Target, a TRASH domain-containing protein from unclassified Candidatus Omnitrophota: MSHEGHGKASQEKSAAIDAGNKICPVTGEEIDEVAKATYEYEGKIYNFCCAGCIDEFKKEPQKYIDKVIQELESAKDAT

Starting antibody Fv: VH: EVQLLESGPGLVKPSQTLSLTCTVSGGSISSKSYFWSWIRQHPGKGLEWIGYIWFGDSTDYNPSLKSRVAMSVDTSKNQFSLTLSSVTAADTAVYYCAREDPKKSAFDIWGQGTLVTVSS VL: DIQMTQSPSSLSASVGDRVTIACRASQSVEKFLNWYQQKPGKAPKLLIYAASNLESGVPSRFSGSGSGTDFTLTISSVRPEDFATYFCQQQQDFPATFGQGTKVDIK

A model of the two together, with the target as the first chain:
């Protein structure tokens, strides 16, 4: 019965986990605080530089999730 | 310095296909860093976003026009193009090409615009 | 689609006046609201992006404020070159949509 959708930028019942990516998986650019956009997908919040980037993500989610994973793996090595 | 310039016929007859090309200089249309859009403005009216093309072949179009619109790229000429089929007088407008900078979420560079008139 | 409504549709101002233009979105666009200036026969020119950020080369007399649904463009002291039509535009959701424009004329 509680199959309602998730809310973005919300403290609703179902809190998604921030994926923590600092690089837009679509453009490959660092995400600027000024225009940062987010999208919740399968319990995680992914970070993007624009609405068009989210539109591209929706076309092939796993492709861009793999890029987020690669970024986060590389960031552990850089520290 | 990136510049955009629209080209194509200024007069199109009803039911025909409108075709426009945007030539980009000073930057590459093959980059993942920018989105490339067409935007039109009817005389004395507001602006209407038509669609974008990204990274050579990924497109999305305004639902109001989606059934009649196609966009494509010619990377060898650094150009992107618009076709709008089955035109009527309602499609008479100034057509602009524009670059979207994702870091701004805004159209930061525009072509000069080209008037397309649909008339018998 | 997110509807963008500007007010007023037109206004008259004298050089040196403070001018404000309002833009309202039919639903929240967060900070993803841009302002453009258009002079007759010319393409729009980006002034403000992400509600309040001044585009490079734009004079500091232009400023933007607001978030969510209500936004304002302000010209602190109008100059002769500022007589133009101004458009707001949201980039929160597709399709991108524009306000109907506000014409600023010389009084």
């Amino acid at each position: 019965m509680s199959h309602e959708g998730h809310g973005k930028a919300s403290q609703e019942k179902s809190a998604a986990i921030d994926a923590g990516n600092k690089i837009c998986p679509v453009t490959g650019e660092e995400i600027d605080e000024v225009a940062k956009a987010t999208y919740e997908y399968e319990g995680k919040i992914y970070n993007f530089c624009c609405a068009g980037c989210i539109d591209e993500f929706k076309k092939e989610p796993q492709k861009y999730i793999d890029k987020v994973i690669q970024e986060l793996e590389s960031a552990k090595d850089a520290t | 310095e990136v510049q955009l310039l629209e080209s194509g016929p200024g007069l199109v007859k009803p039911s025909q296909t409108l075709s426009l090309t945007c030539t980009v200089s000073g930057g590459s249309i093959s980059s993942k860093s920018y989105f490339w859009s067409w935007i039109r403005q009817h005389p004395g009216k507001g602006l209407e976003w038509i669609g974008y093309i990204w990274f050579g072949d990924s497109t999305d179009y305004n639902p109001s026009l989606k059934s009649r619109v196609a966009m494509s790229v010619d990377t060898s000429k650094n150009q992107f193009s618009l076709t709008l089929s089955s035109v009527t007088a309602a499609d008479t407008a100034v057509y602009y090409c524009a670059r979207e900078d994702p870091k701004k979420s805004a159209f930061d560079i525009w072509g000069q615009g080209t008037l397309v008139t649909v008339s018998s | 689609d997110i509807q963008m409504t500007q007010s007023p549709s037109s206004l008259s101002a004298s050089v040196g006046d403070r001018v404000t233009i309002a833009c309202r979105a039919s639903q929240s666009v967060e900070k993803f609201l841009n302002w453009y200036q258009q002079k007759p026969g010319k393409a729009p020119k980006l002034l403000i992006y992400a509600a309040s950020n001044l585009e490079s080369g734009v004079p500091s007399r232009f400023s933007g404020s607001g978030s969510g649904t209500d936004f304002t463009l302000t010209i602190s002291s109008v100059r002769p070159e500022d007589f133009a039509t101004y458009f707001c535009q949201q980039q929160q959701d597709f399709p991108a949509t524009f306000g109907q424009g506000t014409k600023v004329d010389i009084k």

The site on the target comprised loop residues between Val26 and Lys36, the strand residue Ala37, the loop pair Cys49 and Cys50, and helical positions from Ala51 to Lys67. It mixed small nonpolar side chains with numerous acidic ones. In the starting model, CDR-H1 and CDR-H2 lay mainly around target Glu56, CDR-H3 reached the cysteine pair, and VL covered target Val34, Ala35 and the start of the helix at Ala51.

None of these antibodies was made or assayed, and every structure and binding effect was computed. Binder residues are marked VH or VL and numbered sequentially along each chain. Each design was built on, and compared with, the best one up to that point, termed the parent sequence.

The first design mutated VH Ser58 to Asn and VL Tyr49 to Asn; predicted target binding was greatly diminished. In the parent, the CDR-H2 serine had hydrogen-bonded to target Glu56 and Lys59, while the framework tyrosine rested against target Val34. The mutant could not be placed reliably on the target. Asparagine may have been too long for the first position or too small and polar for the second, but the two effects could not be separated.

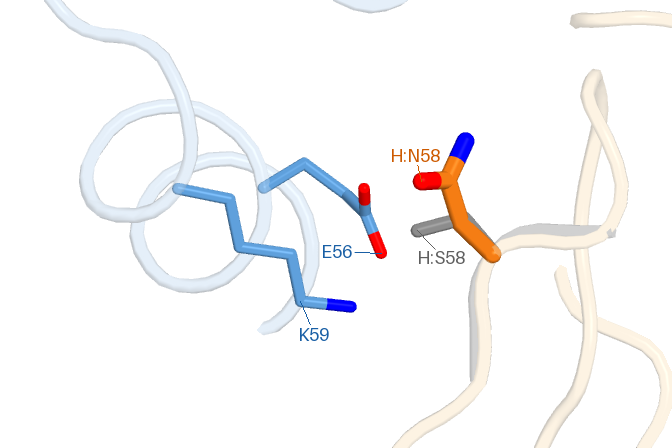
VH Ser58 to Asn, laid onto the parent pose near target Glu56 and Lys59, with the old side chain in gray, the new one in orange and target residues in blue. Throughout, dashed lines are the polar contacts of just the one model drawn; only those that persist from model to model count as bonds in the text.

The binder with VH Phe35 to Tyr and VH Ser105 to Arg was predicted to underperform the parent sequence by a wide margin. VH Phe35, in CDR-H1, had lain against target Cys50, Gly52, Cys53 and Glu56, and VH Ser105, in CDR-H3, had only grazed target Ala35, Cys49 and Cys50. No dependable complex emerged. Both mutations added bulk and polar groups beside the cysteines, where there may have been little room for either.

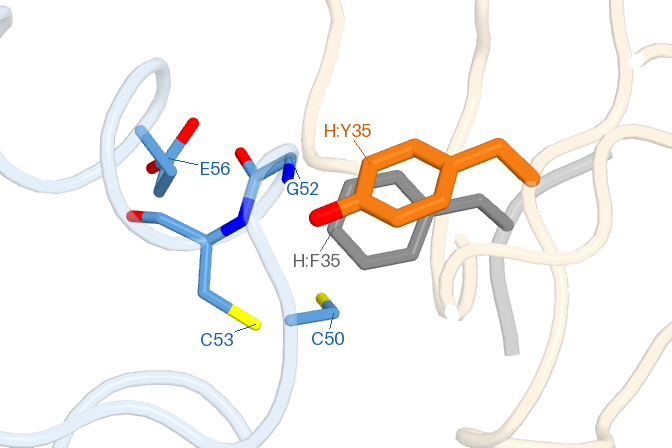
VH Phe35 to Tyr, with target Cys50, Gly52, Cys53 and Glu56.

The binder bearing VH Asp60 to Gly and VH Ser105 to Pro was expected to engage the target far less tightly than the parent did. VH Asp60, in CDR-H2, had sat close to the like charge of target Asp55, so its removal might have relieved some repulsion, yet the binding mode became uncertain. Glycine loosens a backbone and proline constrains it, and either could have disturbed its loop.

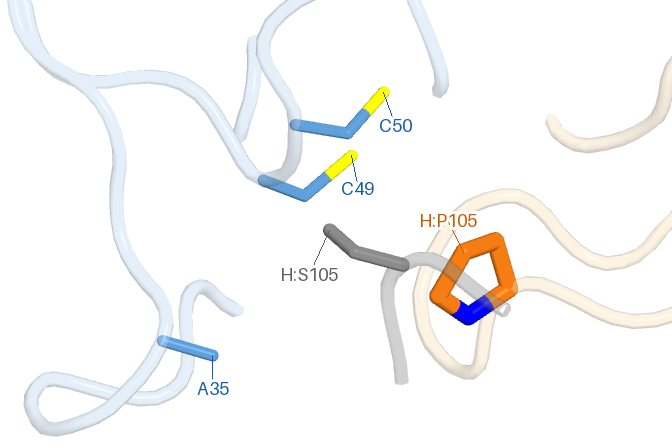
VH Ser105 to Pro, with target Ala35, Cys49 and Cys50.

The single change of VH Trp54 to Glu severely hurt predicted binding. This CDR-H2 tryptophan had packed against target Val26 and Glu56, and without it no trustworthy pose was found. Glutamate probably failed by both removing the aromatic surface over the valine and bringing a negative charge toward an acidic target residue.

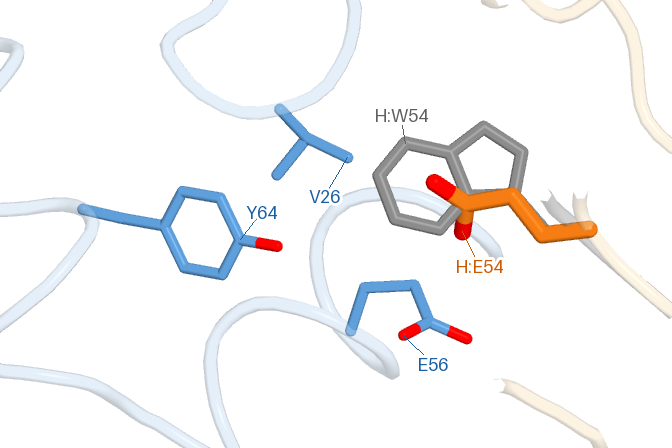
VH Trp54 to Glu, superposed on the parent pose, with target Val26, Glu56 and Tyr64.

The next design mutated VH Phe35 to Val, VH Asp60 to Gly and VH Ser105 to Thr; computed binding fell sharply. Again the complex was too uncertain for new contacts to be read. Valine would be unlikely to span the surface from target Cys50 to Glu56 as the phenyl ring had, although the glycine or the branched threonine could equally have been responsible.

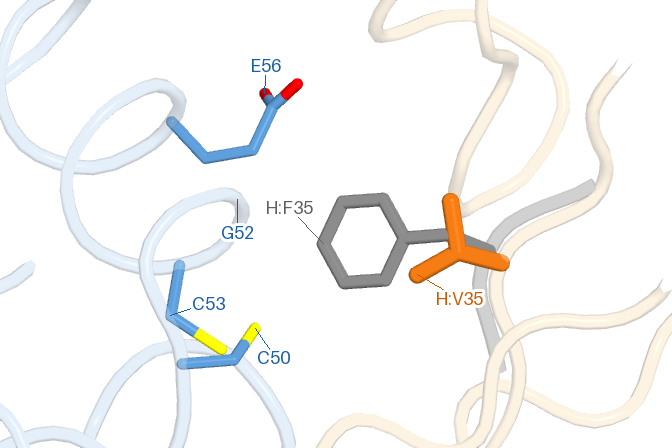
VH Phe35 to Val, superposed on the parent pose, with target Cys50, Gly52, Cys53 and Glu56.

The binder with VL Phe94 to Tyr was predicted to outbind the parent sequence, and it became the new parent. In CDR-L3, the tyrosine packed against target Ala51, Gly52 and Asp55 just as phenylalanine had, while VL Lys31 lost its packing against target Val34 and Ala35. A flat ring suits the exposed helix surface at a glycine, and a hydroxyl may have suited the polar surroundings. No new hydrogen bond appeared, however, so the contacts did not explain the gain.

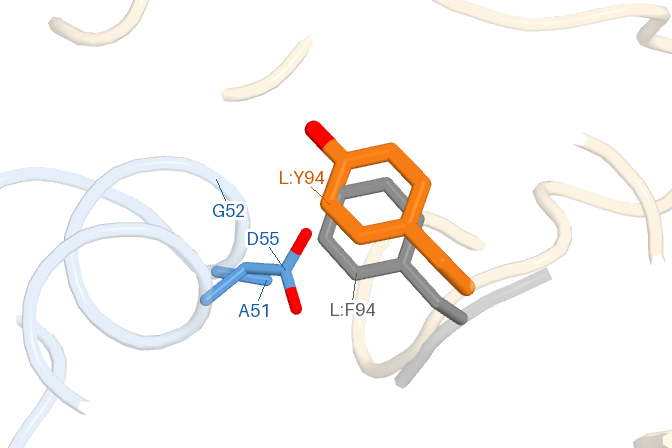
VL Phe94 to Tyr, with target Ala51, Gly52 and Asp55.

The binder bearing VH Trp54 to Phe and VH Asp101 to Arg engaged the target more tightly than the parent in the prediction, and both mutations were carried forward. Phenylalanine kept the packing against target Val26 and Glu56, indicating that a smaller aromatic ring could serve. The CDR-H3 aspartate had made no stable contact, whereas arginine formed a salt bridge with target Glu29. Meanwhile, VH Ser33 gave up its hydrogen bond to that glutamate, and packing was lost between VH Lys32 and target Thr27 and between VL Tyr49 and target Val34. Charge reversal beside an acidic loop was a plausible source of the gain, though neither mutation was examined alone.

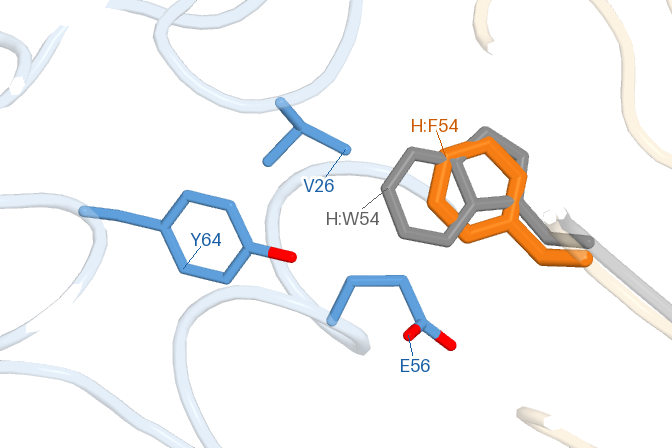
VH Trp54 to Phe, with target Val26, Glu56 and Tyr64.

Together, the changes VH Phe35 to Val, VH Ser105 to Leu and VL Tyr94 to Arg were very damaging to modelled binding. In this parent, VH Phe35 had contacted target Gly52, Cys53 and Glu56, VH Ser105 had hydrogen-bonded to the backbone of target Cys49, and VL Tyr94 had covered target Ala51 and Gly52. The mutant had no well-defined pose. It had shed both rings from the helix along with the serine hydroxyl, and any of these losses might have mattered.

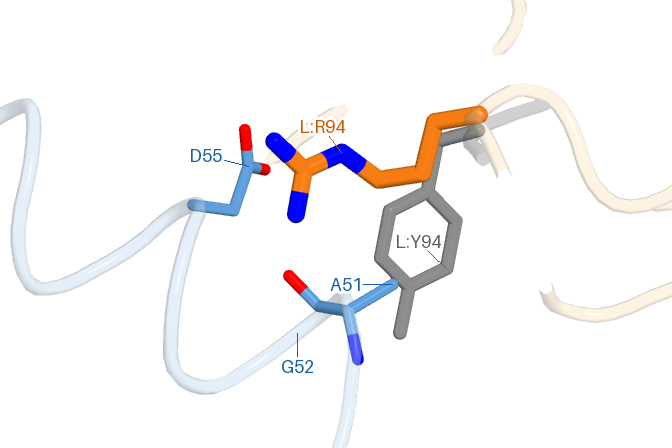
VL Tyr94 to Arg, superposed on the parent pose, with target Ala51, Gly52 and Asp55.

A further design mutated VH Ser58 to His, VH Arg101 to Lys and VL Phe32 to Leu; predicted binding was much reduced. Histidine packed against target Glu56 and kept the hydrogen bond to it, but not that to target Lys59. Lysine, despite its charge, did not maintain the salt bridge with target Glu29, perhaps because it lacked the reach and broad bonding group of arginine. In CDR-L1, leucine still touched target Ala35 but no longer Ala37. Contacts gained elsewhere, by VH Ser33, VH Asp60 and VL Tyr49, evidently did not compensate.

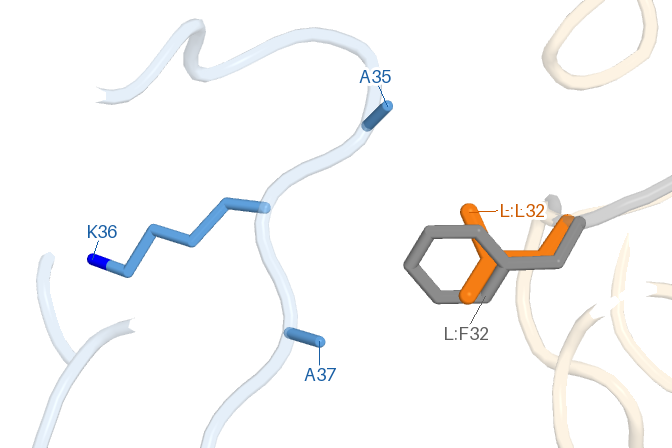
VL Phe32 to Leu, with target Ala35, Lys36 and Ala37.

The binder with VH Glu100 to Phe, VL Phe32 to Tyr and VL Asn53 to Tyr was computed to outperform the parent sequence and replaced it. VH Phe100 in CDR-H3 packed against target Cys50, and VL Tyr53 in CDR-L2 against target Val34, where the earlier side chains had made only glancing contact. VL Tyr32 hydrogen-bonded to the backbone of target Ala35 and Lys36, kept its packing on Ala35 and exchanged Ala37 for Ala51. The surroundings also shifted: VH Lys32 regained target Thr27, VH Pro102 reached target Cys53 and VH Lys103 bonded to the backbone of target Glu30, while VH Phe35 left target Gly52 and Cys53 and VH Tyr52 lost its bond to target Asp55. Better nonpolar coverage, backbone hydrogen bonding and removal of a negative charge could all have contributed.

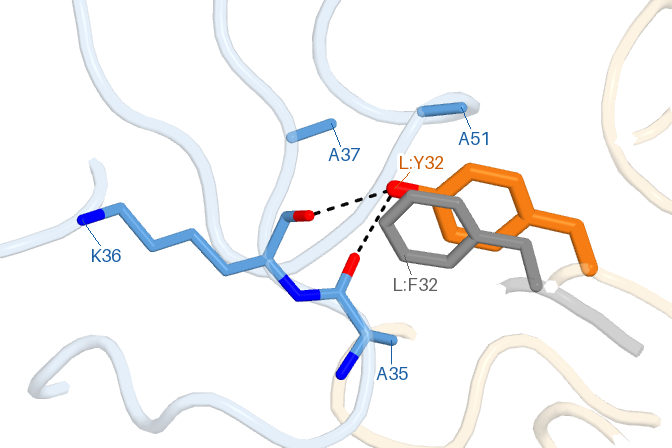
VL Phe32 to Tyr, with target Ala35, Lys36, Ala37 and Ala51.

The binder bearing VH Phe107 to Tyr and VL Gln91 to Thr was expected to hold the target more tightly than the parent did, and it was adopted in turn. Neither residue at VH 107, in CDR-H3, contacted the target consistently, and both residues at VL 91, in CDR-L3, merely brushed target Ala51. VH Pro102 also lost its packing against target Cys50. The contacts thus offered no explanation, and an indirect effect on loop support remained conjecture.

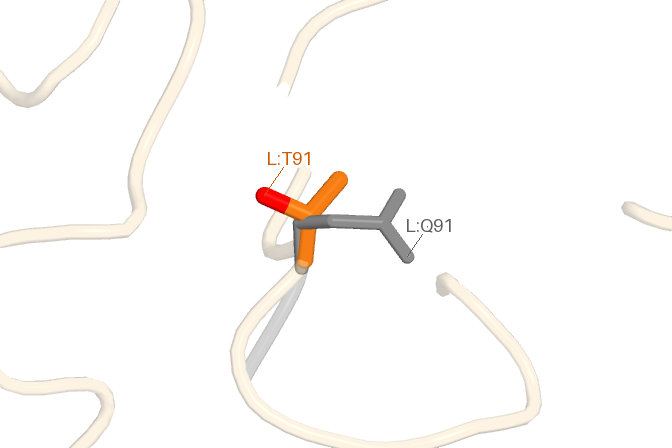
VL Gln91 to Thr, with no target residue near enough to be drawn.

The change of VL Lys31 to Asn was roughly neutral for predicted binding and was not retained. The CDR-L1 lysine had hydrogen-bonded to the backbone of target Glu33 and Val34 and packed against Ala35, whereas asparagine kept only the bond to Val34. The extra length and positive charge therefore appeared dispensable here.

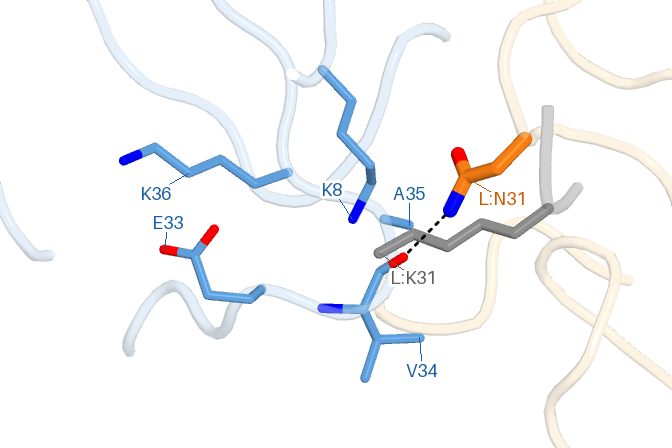
VL Lys31 to Asn, with target Lys8, Glu33, Val34, Ala35 and Lys36.

Another design mutated VH Ser33 to Leu and VH Pro102 to Phe; modelled binding was diminished, and the parent was kept. In CDR-H1, leucine packed against target Glu29, which serine had scarcely reached. Phenylalanine added target Cys49 and Cys50 to the proline's contacts with Thr27 and Cys53. VH Phe35 regained target Gly52, while VH Lys32 lost target Thr27. The broader contact did not account for the decline, which may instead have reflected lost proline rigidity in CDR-H3 or a nonpolar group crowding the charged glutamate.

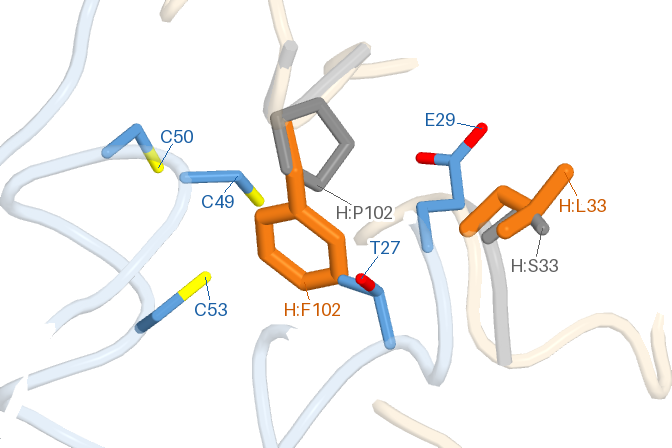
VH Pro102 to Phe and VH Ser33 to Leu, with target Thr27, Glu29, Cys49, Cys50 and Cys53.

The binder with VH Lys32 to Arg and VL Gln92 to Leu was predicted to approximately match the parent sequence, which remained in place. Like lysine, the CDR-H1 arginine packed against target Thr27 and lay near the positive charge of target Lys67. The CDR-L3 leucine stayed as marginal to target Ala51 as glutamine had been, consistent with an essentially unchanged interface.

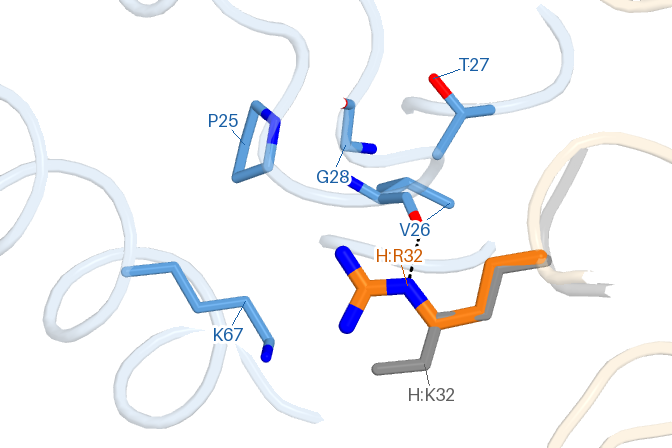
VH Lys32 to Arg, with target Pro25, Val26, Thr27, Gly28 and Lys67.

The binder bearing VH Asp60 to Ala and VL Tyr32 to Trp engaged the target far more weakly than the parent in the prediction. Alanine removed the like charge near target Asp55 and made only slight contact with target Lys59. Tryptophan packed against target Ala35 and Lys36 but lost the hydrogen bonds to their backbone and the contact with Ala51. Packing also disappeared between VH Lys103 and target Cys49 and between VL Ala50 and target Val34. Loss of the tyrosine hydroxyl was a plausible cause, although every design that replaced VH Asp60 had fared poorly, always alongside other mutations.

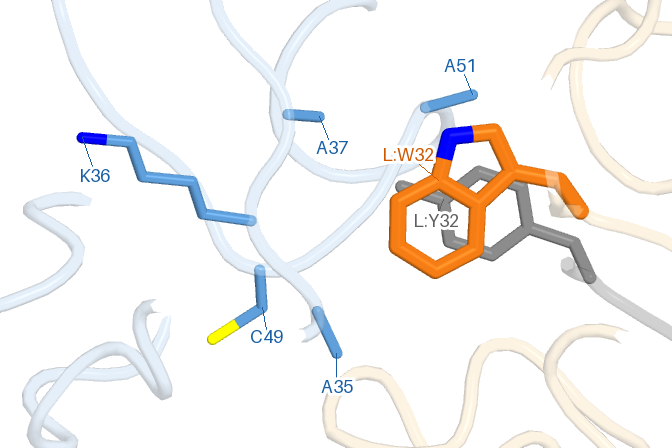
VL Tyr32 to Trp, with target Ala35, Lys36, Ala37, Cys49 and Ala51.

The best design overall was the parent established by VH Phe107 to Tyr and VL Gln91 to Thr. It also carried VH Trp54 to Phe, Glu100 to Phe and Asp101 to Arg, and VL Phe32 to Tyr, Asn53 to Tyr and Phe94 to Tyr. Its interface was confidently modelled, and its predicted binding far exceeded that of the starting Fv.

Final sequence: VH: EVQLLESGPGLVKPSQTLSLTCTVSGGSISSKSYFWSWIRQHPGKGLEWIGYIFFGDSTDYNPSLKSRVAMSVDTSKNQFSLTLSSVTAADTAVYYCARFRPKKSAYDIWGQGTLVTVSS VL: DIQMTQSPSSLSASVGDRVTIACRASQSVEKYLNWYQQKPGKAPKLLIYAASYLESGVPSRFSGSGSGTDFTLTISSVRPEDFATYFCQQTQDYPATFGQGTKVDIK

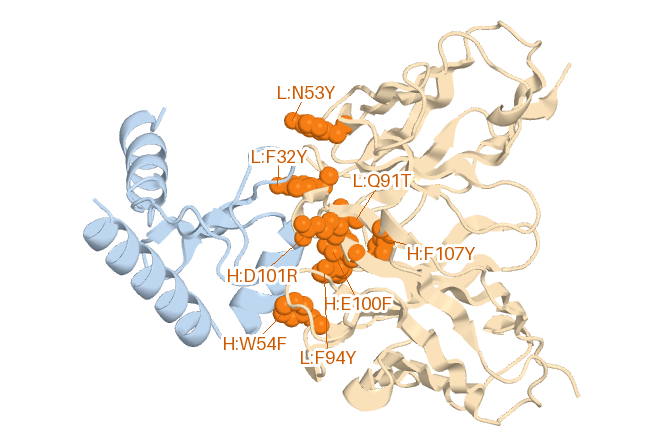
The final complex, with the target in pale blue, the binder in pale orange and side chains that differ from the start as orange spheres.

Overall, the predictions favored aromatic rings over the small nonpolar patches of this target: VH Phe54 at target Val26, VH Phe100 at target Cys50, VL Tyr49 and Tyr53 at target Val34, and VL Tyr94 at target Gly52. Around these, they favored VL Tyr32 bonding to the target backbone at Ala35 and Lys36, and VH Arg101 and Lys103 pairing with target Glu29 and Asp32. The target helix was held by VH Phe35 against Glu56 and by hydrogen bonds from VH Tyr52 and Ser58 to Glu56 and Lys59. VL 31, VL 92 and VH 32 tolerated the substitutions tried.

The clearest feature to avoid was an acidic side chain at VH 54. With less certainty, since the mutations came in groups, the predictions also favored leaving VH Ser33, Phe35, Ser58, Asp60, Pro102 and Ser105 unchanged, and avoiding lysine at VH 101, arginine at VL 94 and leucine or tryptophan at VL 32.